Interviewer: What is the target?

Designer: It is a chorismate–pyruvate lyase family protein from an unclassified Ideonella, possibly just one domain. Every structure and binding outcome here is a computed prediction, with no laboratory measurement behind it.

Interviewer: The target sequence is: MRPQPARANVAAWVGATGSLSARLARAHPPFSVRVLQQGLAPAWPGEHDSLGLPAQAPLLAREVILFGNGAPLVFARSVTSMQAAHGAWRAIQGLGTRPLAHLLFSRSEIRRTPLEWQWLSIEHPQAREIARKWLAATDRPWLARGLWMRHSVFHRAGQALRVAECFLPRLVAAWPPTR

The starting minibinder, 63 residues long, is: ESVVVDDPLDWAGTIIMAREAGIDVEIEYVGDDEEEAKKIVKETLKNFYGSKEGEKIFNEVFN

Folding the sequences together gives this model.
Amino acid sequence: MRPQPARANVAAWVGATGSLSARLARAHPPFSVRVLQQGLAPAWPGEHDSLGLPAQAPLLAREVILFGNGAPLVFARSVTSMQAAHGAWRAIQGLGTRPLAHLLFSRSEIRRTPLEWQWLSIEHPQAREIARKWLAATDRPWLARGLWMRHSVFHRAGQALRVAECFLPRLVAAWPPTR
Amino acid sequence: ESVVVDDPLDWAGTIIMAREAGIDVEIEYVGDDEEEAKKIVKETLKNFYGSKEGEKIFNEVFN
């Protein structure tokens, strides 16, 4: 038994560039990354399971907002284990404001799980946390009744990195066509 | 689960996202002027998918 509908359409939607940040940079120049938080952080639900870690394992989290044409577009959160942060994913610690995609899509030895999608109502604790951080960082309120989240896990040398990207629904309609 | 939107662009964006993600969602529009909002949704789908496919999708969603 498999979750059928979510996987097929995601690949088409990501487009020919293969990277969300690269696609946004082309469509909405200038592109930039603003780092909100990087370090030890409490887990979101499902992060330990996605990483194959016990529930109490400490996680390194990197949270950013991707900007295009002066406007905030995407809230992104990347998590890995402390072991991986000193191993296969150590480059994240020195990434600064460079897009994570530069580490992910230039290396053939990295395997990615299929994207999964989730709607979060603005009443959901994670959505409220994202909205608060968004407002604090951009002076723009989160104006939608919720958010779309997509996530997947990247594997390198047996070590996992989970990446989640969160969108205002209206921004999807303004993205470049997939053709 | 039900997705609630109060802006026609969020409505269109949710239709696009659900279709591209291959997920089945119910969408409730709770904003103003539903008929004008549907016109905006139709035009948004046509811009995103092309005129013929966008209108086909609009008709599939709204009968």
């Amino acid at each position: 038994m498999r979750p059928q509908p979510a996987r097929a359409n995601v690949a088409a939607w990501v487009g020919a560039t293969g990277s969300l940040s690269a696609r946004l940079a082309r469509a909405h120049p200038p592109f930039s990354v603003r780092v909100l938080q990087q370090g030890l952080a409490p887990a979101w639900p499902g992060e330990h399971d996605s990483l194959g870690l016990p529930a109490q394992a400490p996680l390194l989290a990197r949270e950013v907002i991707l900007f295009g044409n002066g406007a905030p577009l995407v809230f992104a959160r990347s998590v890995t284990s402390m072991q991986a942060a000193h191993g296969a994913w150590r480059a994240i610690q020195g990434l600064g404001t460079r897009p994570l995609a530069h580490l992910l899509f230039s290396r053939s030895e990295i395997r990615r799980t299929p994207l999964e999608w989730q709607w979060l109502s603005i009443e959901h604790p994670q959505a409220r946390e994202i909205a608060r951080k968004w407002l604090a960082a951009t002076d723009r309120p989160w104006l939608a009744r919720g958010l779309w989240m997509r996530h997947s896990v990247f594997h390198r040398a047996g070590q996992a990195l989970r990446v989640a990207e969160c969108f205002l629904p209206r921004l999807v309609a303004a993205w470049p066509p997939t053709r | 689960e039900s997705v609630v939107v109060d802006d026609p662009l969020d409505w269109a964006g949710t239709i696009i996202m659900a279709r591209e993600a291959g997920i089945d969602v119910e969408i409730e529009y709770v904003g103003d002027d539903e008929e004008e909002a549907k016109k905006i949704v139709k035009e948004t789908l046509k811009n995103f998918y092309g005129s013929k496919e966008g209108e086909k999708i609009f008709n599939e969603v709204f009968n």

Where is the site?

Designer: It spans the target's strand residues Trp117, Trp119 and Trp148, a loop carrying Arg145, a helical stretch including Pro169, Arg170, Val172 and Ala173, and the region around Val10 and Val14.

Interviewer: What happens in the first round, with D6Y and L9F?

Designer: Computed binding goes down sharply, and no reliable pose emerges. The binder's loop residue Asp6 forms a salt bridge with the target's Arg145, which tyrosine cannot reproduce. Leu9, in the binder's first helix, only grazes the target's Pro169 and Arg170. Lost charge or added bulk could be responsible.

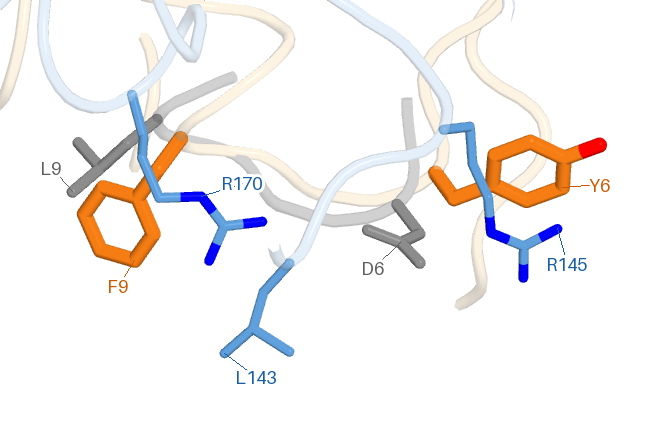
D6Y and L9F near the target's Leu143, Arg145 and Arg170, with old side chains gray, new ones orange and target residues blue. Here and below, any dashes link polar atoms that lie close in one sampled model; the description keeps to bonds found in a majority of the models.

Interviewer: And S2L with V61K?

Designer: This pair is predicted to strengthen binding and becomes the running best. Leu2, on the binder's first strand, brushes the target's Trp119 just as serine does, while position 61, in the third helix, has no lasting target contact either way. The contacts don't explain the gain.

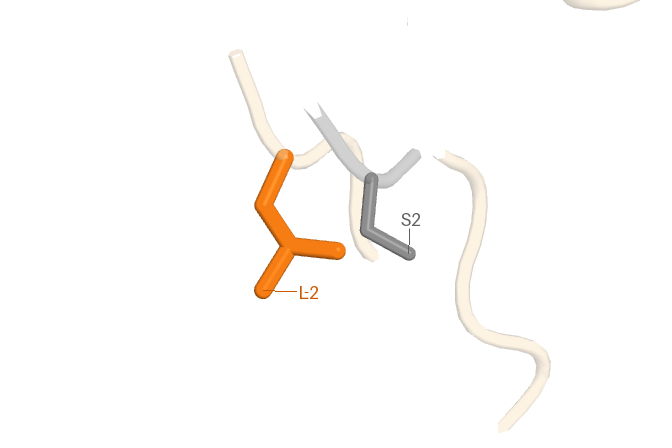
S2L, with no target residue close enough to draw.

Interviewer: What about D10E and M17S?

Designer: They are predicted to weaken binding greatly, leaving the placement uncertain. Both sit in the binder's first helix. Asp10 lies against the target's Pro169 and holds Arg170 through a salt bridge and a hydrogen bond to its backbone. Met17 rests on the target's Trp117, Trp148 and Val172. Glutamate may be too long for the first arrangement, or serine too small and polar for the second.

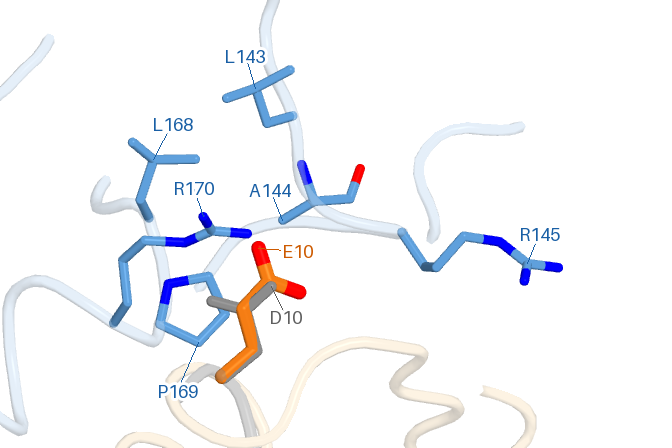
D10E laid onto the earlier pose, near the target's Arg145, Pro169 and Arg170.

Interviewer: How do L2K and V4I fare?

Designer: Computed binding is essentially unchanged, so the running best stays. Before and after, binder position 2 skims the target's Trp119, and position 4 skims Trp119 and Arg145. Such marginal contact may explain the tolerance.

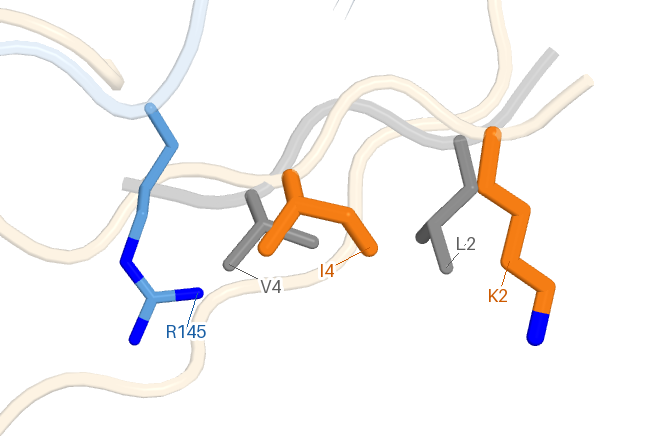
V4I and L2K, with the target's Arg145.

Interviewer: Next come G13Q and V25A.

Designer: Together they are predicted to diminish binding severely. Gly13, in the binder's first helix, lies close to the target's Pro169, Val172 and Ala173. Glutamine there makes hydrogen bonds to the target backbone at Leu168 and Arg170 through Val172, but the pose shifts. The binder's Asp10 leaves the target's Pro169, its Ile16 leaves Ala173, and shortening its loop residue Val25 removes packing against Trp148. New hydrogen bonds may not repay a disturbed fit.

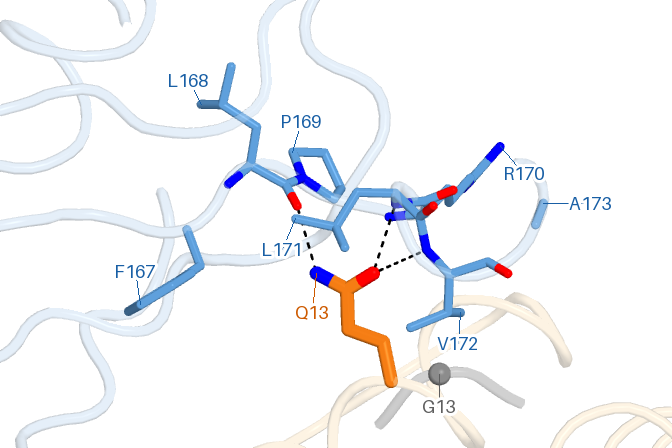
G13Q beside the target's stretch from Phe167 to Ala173.

Interviewer: What do M17I and E20H do?

Designer: Computed binding goes up, and both are carried forward. The binder's Ile17 keeps methionine's contacts with the target's Trp117, Trp148 and Val172. Further along that helix, His20 meets the target's Val10 and Val14, as glutamate does. The binder's Ile23 also gains contact with the target's Trp117, and its Phe48 with Val172. A more rigid hydrophobic side chain could help, as could removing a negative charge beside valines, but neither is tested alone.

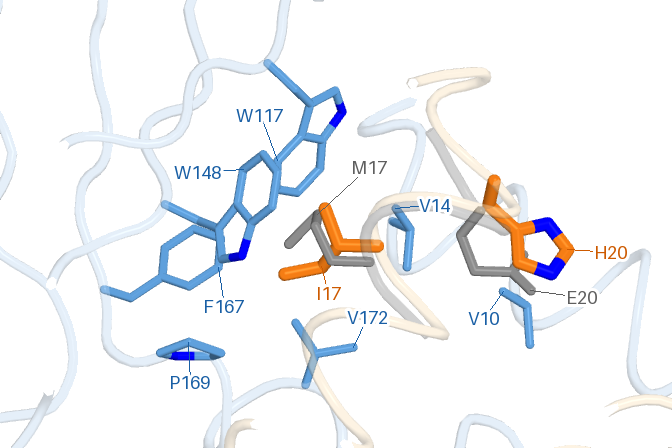
M17I and E20H among the target's Val10, Val14, Trp117, Trp148 and Val172.

Interviewer: And I23V with V25Y?

Designer: Predicted binding drops steeply, with no dependable pose. In the binder's loop, Ile23 covers the target's Trp117 and Trp148, and Val25 touches Trp148. Shrinking one could leave a gap, while enlarging the other could crowd the tryptophan.

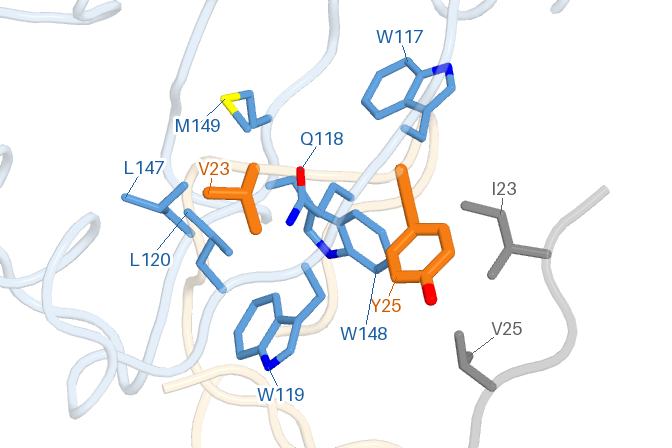
V25Y and I23V laid onto the earlier pose, near the target's Trp117, Trp119 and Trp148.

Interviewer: What follows from A12L and I17Y?

Designer: They are predicted to weaken binding drastically, and the binder has no clear placement. Its Ala12, in the first helix, just reaches the target's Ala173, while Ile17 fits against Trp117, Trp148 and Val172. Position 17 may prefer a medium hydrophobic residue, since serine and tyrosine both appear in large losses, though each comes with another replacement.

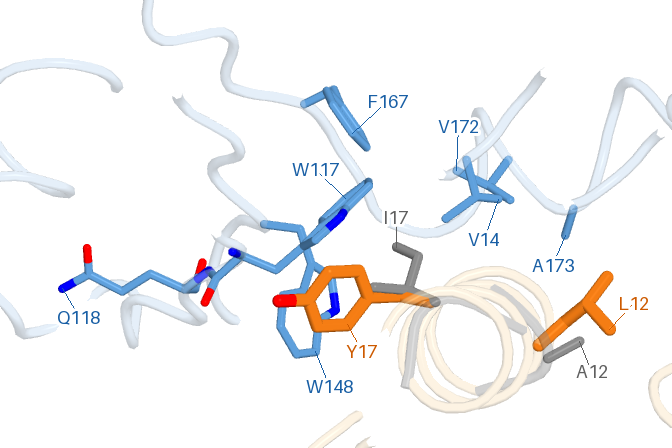
I17Y and A12L laid onto the earlier pose, near the target's Trp117, Trp148, Val172 and Ala173.

Interviewer: How about D6E and E53R?

Designer: Computed binding goes down a long way, and the pose is unresolved. The binder's Asp6 lies against the target's Arg145, whereas Glu53, in its third helix, makes no persistent target contact. Glutamate keeps the charge at position 6, so length may matter there, although the charge reversal at 53 could also contribute.

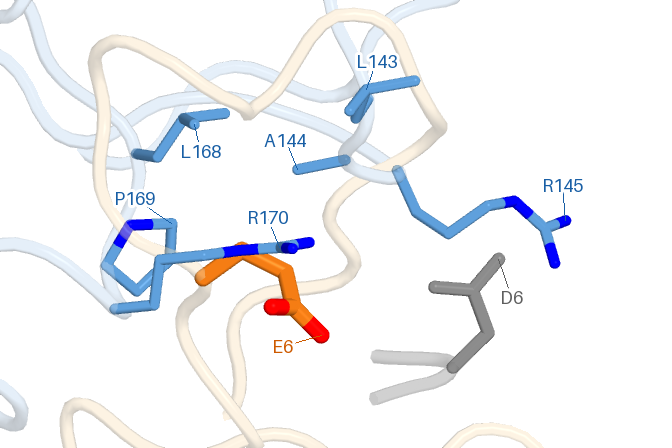
D6E laid onto the earlier pose, near the target's Ala144, Arg145 and Arg170.

Interviewer: What does the round with D7Y and F48I give?

Designer: It is predicted to diminish binding heavily, with no trustworthy pose. Tyrosine cannot maintain the salt bridge between the binder's loop residue Asp7 and the target's Arg170. Phe48, in the binder's second helix, contacts the target's Val10 and Val172, which the smaller isoleucine may struggle to reach.

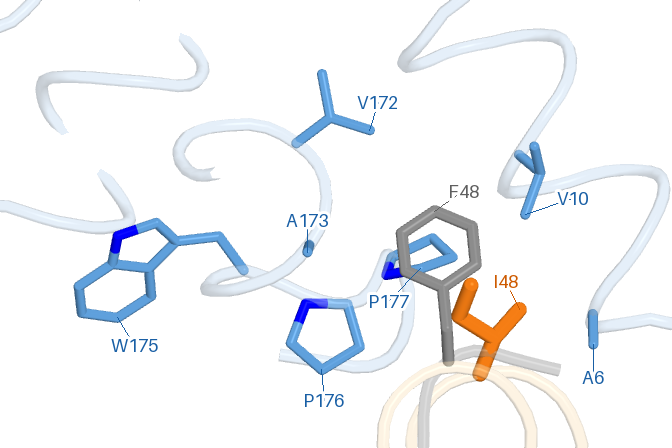
F48I laid onto the earlier pose, near the target's Val10, Val172 and Trp175.

Interviewer: And V4K with N47K?

Designer: These replacements are predicted to boost binding, giving a new running best. The binder's Lys4, like valine, only brushes the target's Trp119 and Arg145. Position 47, in the second helix, forms no steady target contact before or after. The contacts offer no reason for the improvement.

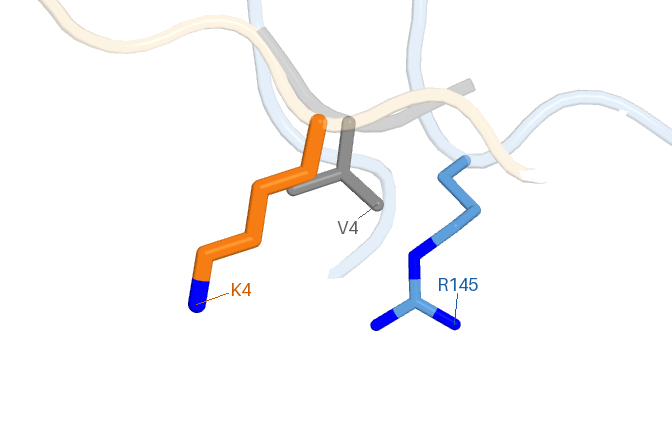
V4K, with the target's Arg145.

Interviewer: What about R19Y and S51E?

Designer: Computed binding holds about level, and neither is kept. Binder positions 19 and 51, in the first and third helices, lack consistent target contacts with either side chain. Elsewhere, the binder's Asp10 loses touch with the target's Pro169, and its His20 with Val14, at no evident cost.

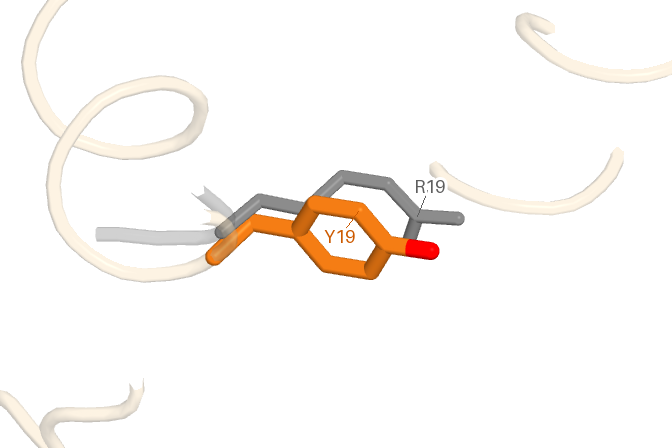
R19Y, with no target residue near enough to show.

Interviewer: And if R19Y comes with K46I?

Designer: Predicted binding again stays much the same, so the running best stands. The binder's Tyr19 now reaches the target's Pro5, while position 46, in the second helix, remains without steady contact. The binder's Asp6 loses its salt bridge to the target's Arg145, so the changes may offset each other, or both may matter little.

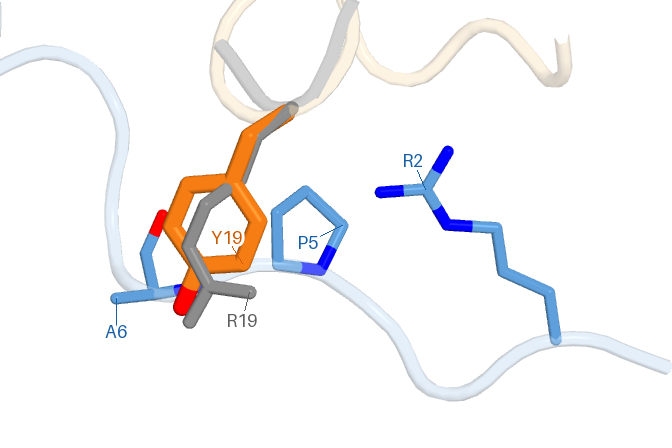
R19Y near the target's Arg2, Pro5 and Ala6.

Interviewer: What happens with G13L and A21H?

Designer: Computed binding goes down markedly. The binder's Leu13 presses against the target's Pro169. His21, also in the first helix, keeps alanine's contact with the target's Trp117 and adds hydrogen bonds to it and to the backbone of Val14. However, the binder's Asp10, Ile16 and Ile17 lose contact with the target's Pro169, Ala173 and Val172, respectively. As with glutamine, bulk at position 13 may hold the helix away, though histidine could share responsibility.

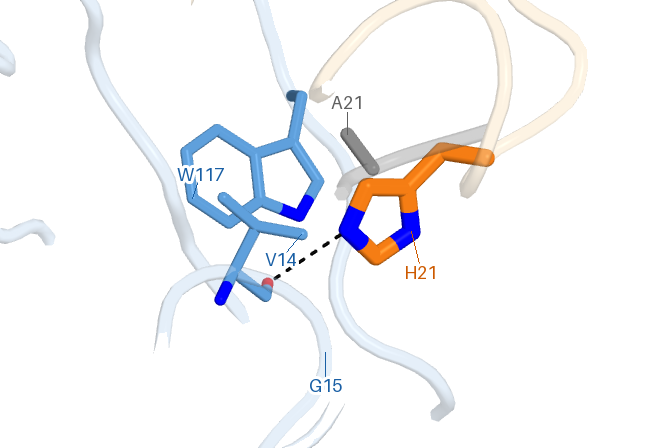
A21H beside the target's Val14, Gly15 and Trp117.

Interviewer: And V3N with V25I?

Designer: The pair is predicted to weaken binding and is not kept. Val3, on the binder's first strand, touches the target's Trp119 and Trp148, but asparagine retains only Trp119. The binder's Ile25 reaches both, and its Ile16 loses the target's Ala173. A polar amide may suit this aromatic surface poorly, despite the extra packing nearby.

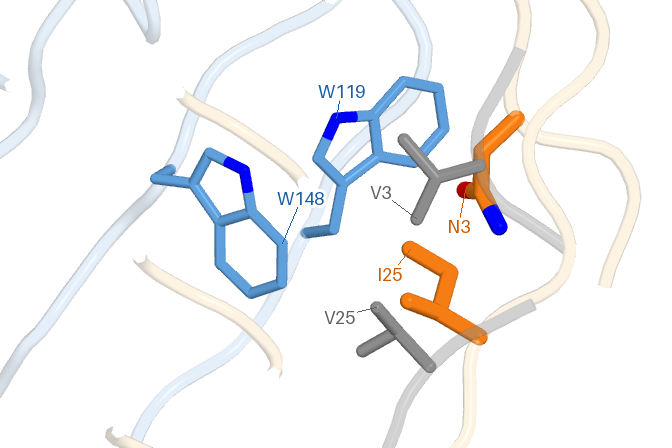
V3N and V25I with the target's Trp119 and Trp148.

Interviewer: Which design is best overall?

Designer: It carries S2L, V4K, M17I, E20H, N47K and V61K. Its predicted binding is far stronger than the starting design's, and its interface is modelled with confidence.

Its sequence is: ELVKVDDPLDWAGTIIIARHAGIDVEIEYVGDDEEEAKKIVKETLKKFYGSKEGEKIFNEKFN

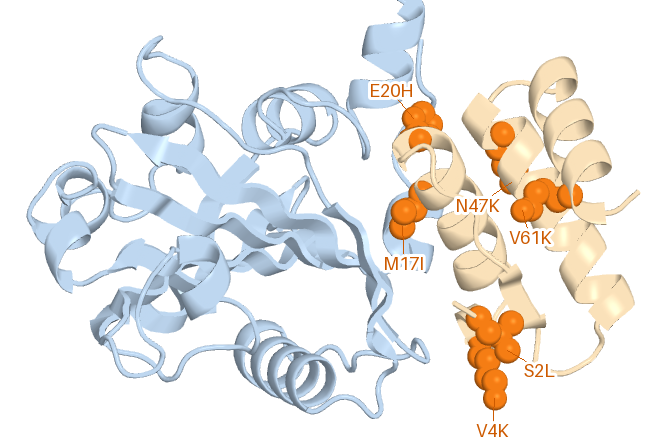
The final complex, with the target pale blue, the binder pale orange and side chains that differ from the start as orange spheres.

Interviewer: What does this target want from a binder?

Designer: The predictions favor medium aliphatic side chains against the target's Trp117, Trp119 and Trp148, supplied by the binder's Val3, Ile17, Ile23 and Val25, alongside a small Ala21 and a Thr14 that hydrogen-bonds to Trp148. They favor short acidic residues facing the target's arginines, with the binder's Asp6 at Arg145 and its Asp7 and Asp10 at Arg170. The binder's Ile16 covers the target's Ala173, and its His20 meets Val10, Ala11 and Val14.

Because the replacements come in pairs, individual preferences remain inferences. Still, the predictions argue against enlarging the binder's Gly13, lengthening or removing those aspartates, and putting small polar or bulky aromatic residues in place of the aliphatic ones.